Minibinder substitutions against an Amygdaloideae water stress protein

The target was a water stress and hypersensitive response domain-containing protein from Amygdaloideae, or possibly one domain of it.

Target sequence: MMQRSATFVSSAFSNTFWKVSQLAGNAKNYVVNLGKGFLEGRLAEMKKRSALIVGLQFENLNVDSIELVFKISVYNPFEFYLPVSRASFKLKSGGSSDALSATLKEPASLKPGEESILLVLAKVPFSMLMTLAKDISEDADIDYEIDFNIQIKLPIIGAVSLPIPCKQQGQLKISDLFTNLLKEIN

The site was a largely hydrophobic helical face with two neighboring loops, met by two helices of a 67-residue minibinder.

Starting binder sequence: SEYAELLEKMIDFGAQVLEELGPESEEELKEFAKAMDRAFEIGLSTGSLEKVKEYLRKAKDRVLARR

The two are predicted to dock like this:
Amino acid sequence: MMQRSATFVSSAFSNTFWKVSQLAGNAKNYVVNLGKGFLEGRLAEMKKRSALIVGLQFENLNVDSIELVFKISVYNPFEFYLPVSRASFKLKSGGSSDALSATLKEPASLKPGEESILLVLAKVPFSMLMTLAKDISEDADIDYEIDFNIQIKLPIIGAVSLPIPCKQQGQLKISDLFTNLLKEIN
Amino acid sequence: SEYAELLEKMIDFGAQVLEELGPESEEELKEFAKAMDRAFEIGLSTGSLEKVKEYLRKAKDRVLARR
């Protein structure tokens, strides 16, 4: 009888207290998830306001490759500096995709609340340029996309890839960029 | 790691405030979540756990005052 009465009172308090205690007992996990949401929301804002700036700049000519500089505008919505550790570059067409290594031309840290221009050095093998030139000559309507990603270092999550949109109004045409590049190194 | 340590301390204090608040509605929980978002920004921008604590205590008091 006493144990049944304690169970009933405990059950009524336990249902309300369970909700409060589950929230309170999981309070750290809830706040951890709020911290993740804070960072993910800021990352979404970074993605929305960051873009590849149209244009390639020739940097250097090697025996088997060409070095190009890409400019990226990256918005930092945080009120603290964000280090940028690496960049990557992927070219996509028709279901195939080739990754290229890319490096920051200079170490970079994104200024709080501002857009920063990053210079990304990409090394493009001549074999890849020849393949692109051939593909473009065989299909003038072929569509290529550049996917840039940078890694930023965040307090909770660590290194996170941020995709940089390369499409602008009027669509960036890879064939035009590479055709102009080929004329430049001529 | 300096930011990781600060963030952990902010999470711990935020959890303490949430437990003390004991939200009674979805509205109160949403208000705590908004306050916590602002608190993360304050803490990471200023480096001051004290400012975070002050802000969160005031946020708790505002929720309680509306009951």
């Amino acid at each position: 009888m006493m144990q049944r009465s304690a169970t009933f009172v405990s059950s009524a308090f336990s249902n309300t207290f369970w909700k409060v205690s589950q929230l309170a007992g999981n309070a750290k996990n809830y706040v951890v998830n709020l911290g993740k949401g804070f960072l993910e929301g800021r990352l979404a804002e970074m993605k929305k306001r960051s873009a590849l700036i149209v244009g390639l700049q020739f940097e250097n000519l090697n025996v088997d490759s060409i070095e190009l500089v890409f400019k990226i505008s990256v918005y930092n919505p945080f009120e603290f500096y964000l280090p940028v550790s690496r960049a990557s570059f992927k070219l996509k067409s028709g279901g195939s995709s080739d990754a290229l290594s890319a490096t920051l031309k200079e170490p970079a840290s994104l200024k709080p609340g501002e857009e920063s221009i990053l210079l990304v050095l990409a090394k493009v093998p001549f074999s890849m340029l020849m393949t692109l030139a051939k593909d473009i000559s065989e299909d003038a309507d072929i569509d290529y996309e550049i996917d840039f990603n940078i890694q930023i270092k965040l307090p909770i999550i660590g290194a996170v890839s941020l995709p940089i949109p390369c499409k602008q109004q009027g669509q960036l045409k890879i064939s035009d960029l590479f055709t102009n590049l080929l004329k430049e190194i001529n | 790691s300096e930011y990781a340590e600060l963030l952990e301390k902010m999470i711990d204090f935020g959890a303490q405030v949430l437990e003390e608040l004991g939200p009674e509605s979805e509205e109160e929980l949403k208000e705590f979540a908004k306050a916590m978002d602002r608190a993360f920004e304050i803490g990471l921008s200023t480096g001051s756990l004290e400012k975070v604590k002050e802000y969160l205590r005031k946020a708790k008091d505002r929720v309680l005052a509306r009951r």

The target helix presented A27, Y30, V31, V32, L34, G35 and F38, flanked by the charges of K28 and R42. The target loops supplied E79, F80, P155 and I156. All structures and binding outcomes here were predicted in silico, and none was measured.

1. Modeling suggested that, upon A15F/D37V, the binder lost much of its affinity for the target. In the parent sequence, binder A15 sat against target A27 and K28, while binder D37 formed a salt bridge with target R42. The variant could not be placed reliably. A phenyl ring may have crowded the closely approaching helices, and valine could not keep the salt bridge, but the two effects were not separated.

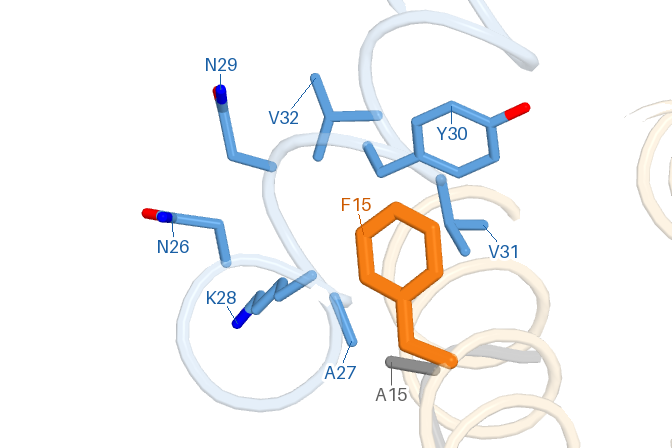
A15F laid onto the parent pose near target A27, K28 and V31, with the old side chain gray, the new one orange and target residues blue. These views use one predicted model apiece and draw its polar contacts as dashes; the text goes by what most predictions agree on, which may be fewer bonds.

2. The F32I/F40Q variant was dropped, as it was predicted to bind far worse. Binder F32 had covered target Y30, V31 and L34, and binder F40 had continued that coverage over L34, G35 and F38. No dependable complex emerged. Replacing both rings, one with a smaller branched chain and the other with a polar amide, plausibly stripped too much hydrophobic surface from the middle of the interface.

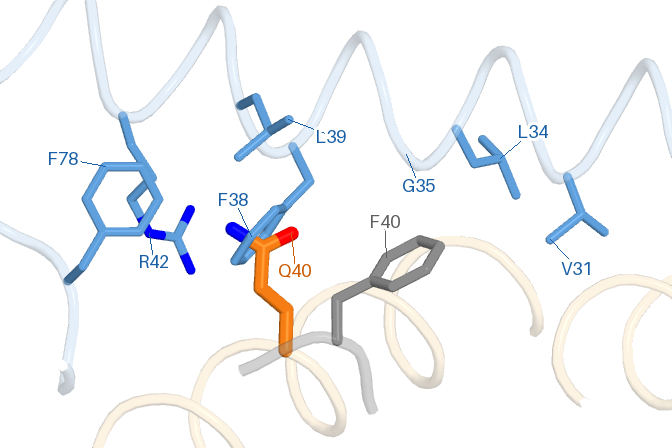
F40Q laid onto the parent pose beside target L34, G35 and F38.

3. A15P/L44I probably impaired binding severely. Binder A15 had touched target A27 and K28, and binder L44 had rested on target F38 and F80. The variant's position was too uncertain to assign contacts. Proline lacks the backbone NH needed for helical hydrogen bonding and may have distorted the middle of helix 1, although the β-branched isoleucine could also have fitted poorly.

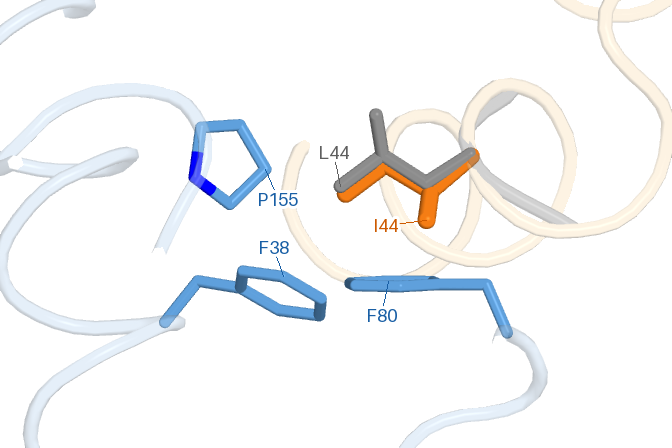
L44I superimposed on the parent pose with target F38, F80 and P155.

4. Y3I/A15W was expected to weaken binding greatly. Binder Y3 had lain against target P155, and binder A15 against target A27 and K28, but the variant had no credible placement. Tryptophan may have been too large for the space alanine occupied. That reading agreed with design 1, though a second substitution clouded both results.

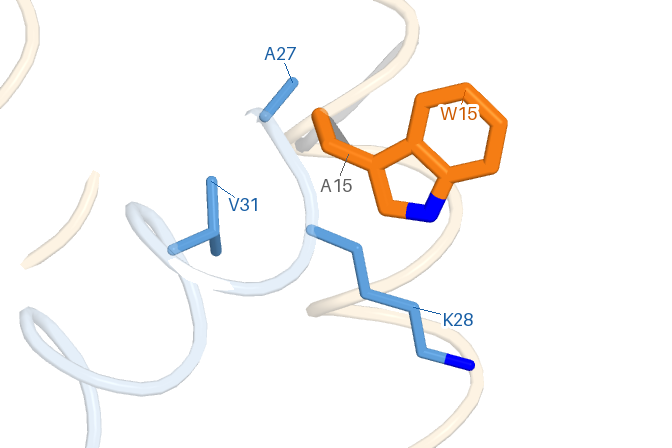
A15W laid onto the parent pose next to target A27, K28 and V31.

5. Following I11F/L18R, the binder was predicted to hold the target far less tightly. Binder I11 had contacted target K28, V31 and V32, and binder L18 had contacted target A27 and Y30. Without a reliable structure, the cause remained an inference. Phenylalanine might have overfilled the space beside the valines, or arginine might have brought an unpaired charge into a nonpolar contact. The starting binder remained the parent sequence.

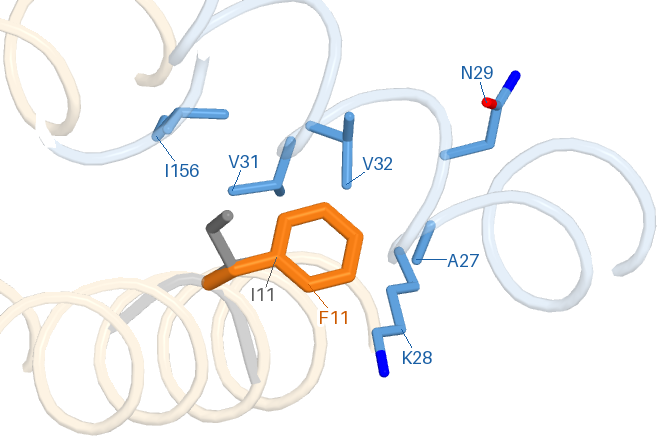
I11F superimposed on the parent pose among target K28, V31, V32 and I156.

6. What Y3P/D37Y did, basically, was boost predicted binding. Binder position 37 exchanged its salt bridge to target R42 for aromatic packing against target L34, G37 and F38, where glycine's lack of a side chain probably left room for a ring. Binder position 3 moved from target P155 to F80, and proline is usually tolerated in a helix's first turn. Binder A4 now reached target P155, binder I11 reached target I156, and binder E41 drew away from the similarly charged target E79. Neither substitution could be credited alone, and both entered the parent sequence.

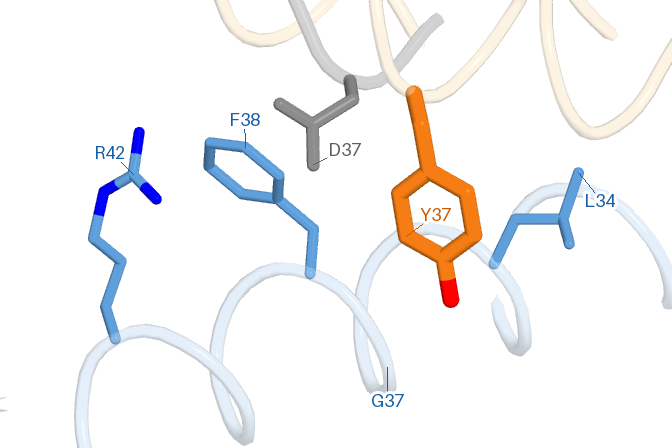
D37Y with target L34, G37, F38 and R42.

7. Modeling suggested that the binder gained affinity upon L7M/L44F. Binder M7 kept the leucine's contacts with target L39, P155 and I156 and added G35, consistent with a longer, flexible chain reaching farther between helix and loop. Binder F44 met target F38, E79 and F80, as leucine had, but offered a broader face to the two aromatic residues. Their separate contributions were unknown, and both were carried forward.

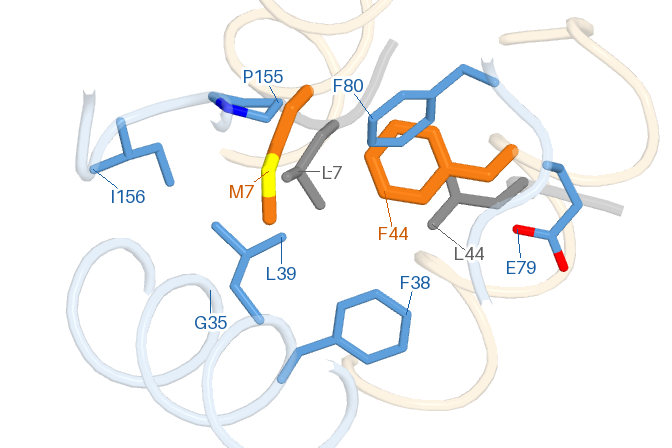
L7M/L44F amid target G35, F38, L39, E79, F80, P155 and I156.

8. The K30R variant was a keeper, computed to bind the target better. Neither lysine nor arginine at this position in binder helix 2 made a persistent target contact, so the contacts did not explain the gain. R30 joined the parent sequence.

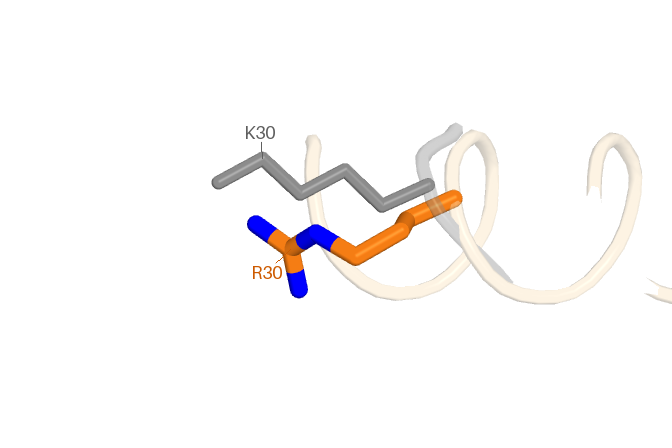
K30R on the binder, with no target residue near enough to draw.

9. A4I/L29W probably impaired binding and was discarded. Binder I4 still touched target P155, while binder W29 kept the leucine's contact with target Y30 and added L23. The extra contact therefore brought no net benefit. One or both larger side chains may have fitted awkwardly, but the pair did not reveal which.

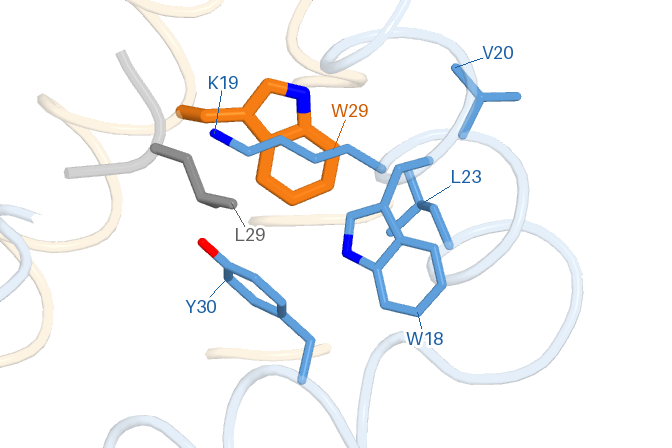
L29W near target W18, L23 and Y30.

10. Y37H was expected to leave binding about as it was. Binder H37 retained target F38 but lost the tyrosine's contacts with L34 and G37. A smaller, more polar ring thus seemed sufficient, suggesting that tyrosine's additional reach contributed little. The parent sequence kept Y37.

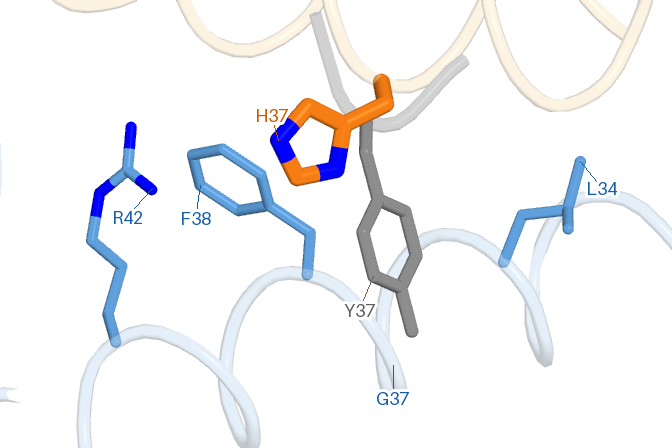
Y37H with target L34, G37, F38 and R42.

11. Following P23F, the binder was predicted to bind about as tightly as the parent sequence. Binder P23, in the loop between helices 1 and 2, had no lasting target contact, whereas phenylalanine reached target L23. This contact lay outside the main patch and apparently added too little to matter, so P23 stayed.

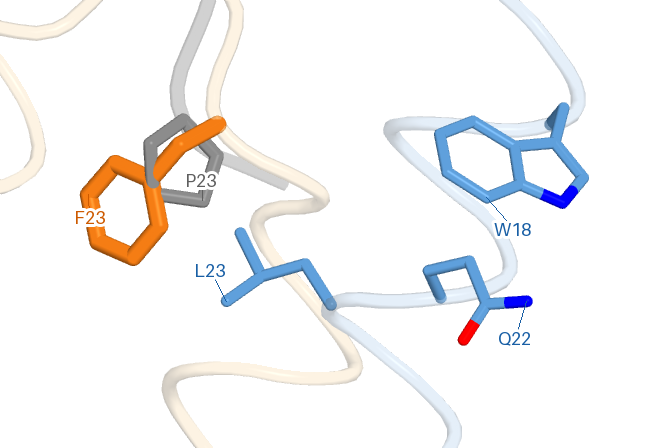
P23F beside target W18, Q22 and L23.

12. What M36D did, in essence, was leave modeled binding unchanged. Binder M36 had touched target V31 and L34, and aspartate retained only L34. Neighboring binder Y37 gave up target L34 and G37 and formed a hydrogen bond to target R42. That bond may have offset the lost packing and the cost of placing a charge beside a hydrophobic surface. The substitution was not adopted.

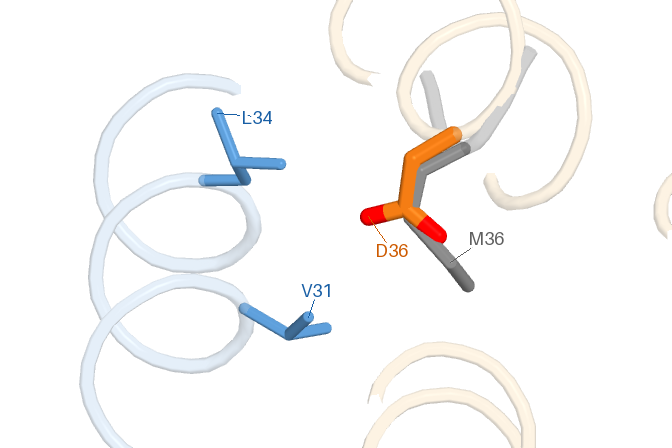
M36D facing target V31 and L34.

13. Modeling indicated a large loss of affinity upon M7I/I11K. Binder I7 kept target I156 and gained I157, but lost G35, L39 and P155. Binder K11 remained against target V31 and V32 while exchanging I156 for K28, and binder F44 lost target E79. A new salt bridge from binder E8 to target K28 did not rescue the design. Shorter reach at position 7 and a positive charge beside two valines and another lysine were both plausible causes.

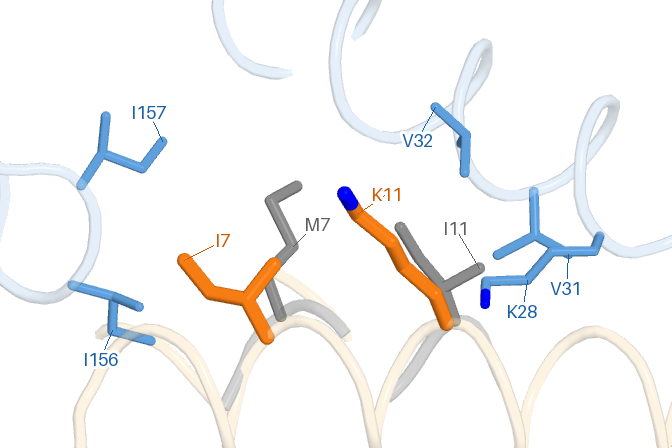
M7I/I11K with the old binder laid onto the new pose, near target K28, V31, V32, I156 and I157.

14. The P3L variant was set aside, with weaker predicted binding. Both residues contacted target F80, so a change of partner did not account for the loss. Proline's compact ring or its restraint on the start of binder helix 1 may have suited this spot better.

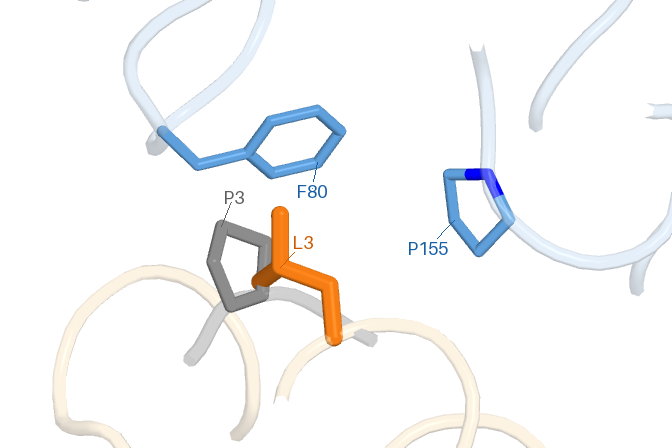
P3L next to target F80 and P155.

15. L29Q probably made no appreciable difference to binding. Binder Q29 lay against target Y30, just as leucine had. Its methylene groups could presumably maintain this edge contact while the amide stayed near solvent. L29 remained in the parent sequence.

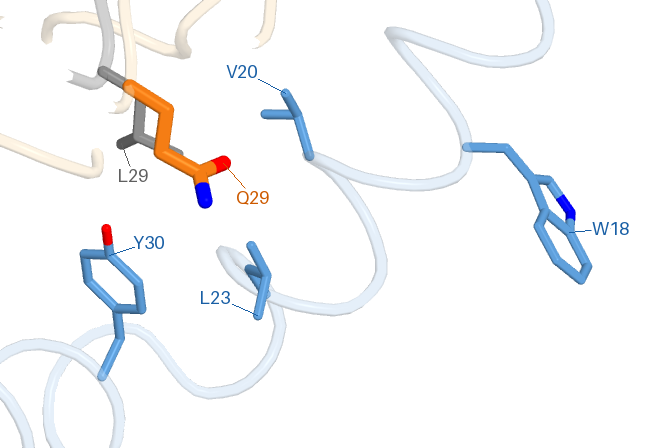
L29Q with target W18, V20, L23 and Y30.

16. E24D/F40L was expected to weaken binding and was not kept. Binder loop position 24 made no stable contact with either acidic side chain. Binder L40 held target F38 but lost the phenylalanine's contacts with L34 and G35, and binder Y37 lost target G37. Removal of the ring was the likelier cause, in line with design 2, although F40L was not tested alone.

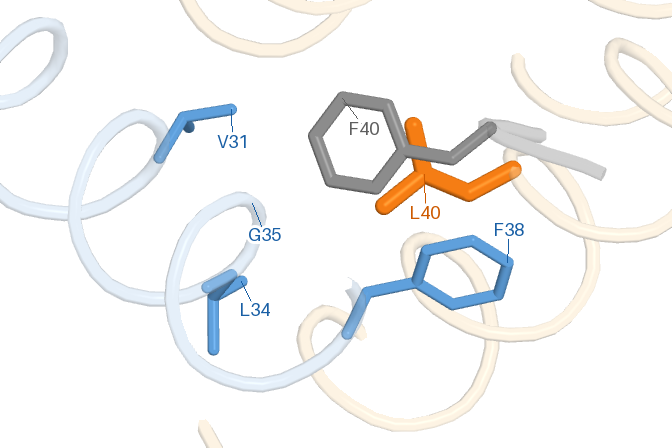
F40L opposite target V31, L34, G35 and F38.

17. Following E24F/L29M, computed binding stayed about level with that of the parent sequence. Binder F24, at a previously unengaged position, made a backbone hydrogen bond to target T16 and nestled against T16 and V20. Binder M29 preserved the contact with target Y30. As in design 11, extra loop contacts gave no evident advantage, and neither substitution was retained.

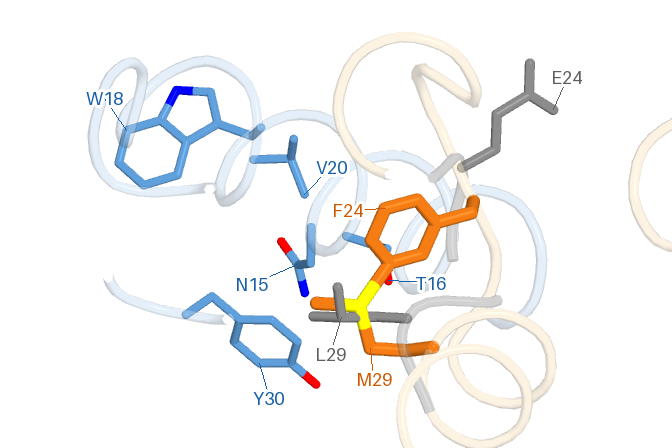
E24F/L29M near target T16, V20 and Y30.

The best design overall was design 8, carrying Y3P/L7M/K30R/D37Y/L44F. It was predicted to bind far better than the starting binder, and its interface was modeled with confidence.

Final binder sequence: SEPAELMEKMIDFGAQVLEELGPESEEELREFAKAMYRAFEIGFSTGSLEKVKEYLRKAKDRVLARR

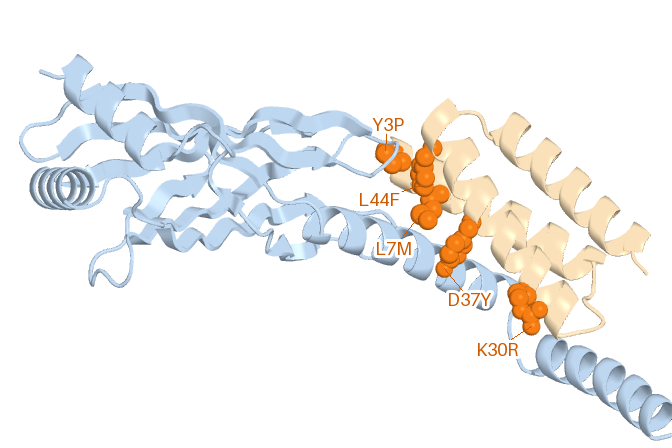
The final complex, with the target pale blue, the binder pale orange and the side chains that differ from the start as orange spheres.

The predictions favored a continuous hydrophobic face across two binder helices. On helix 2, that meant aromatic F32 and F40 over the target stretch from Y30 to F38, a tyrosine or histidine ring at position 37 against target F38, and F44 against target F38 and F80. On helix 1, they favored proline at position 3 beside target F80, flexible M7 reaching from target G35 to I156, aliphatic I11 and L18, and small alanines at positions 4 and 15. Several of these preferences rested only on paired substitutions. Salt bridges from binder D12 to target K28 and from binder E41 to target R42 flanked the patch, and binder R30 was favored without an evident contact.

Binder positions 23, 24, 29 and 36 tolerated some change, but new peripheral contacts brought no predicted gain. The models argued against bulk or proline at binder position 15, positive charge at 11 or 18, and removal of the rings at 32 and 40.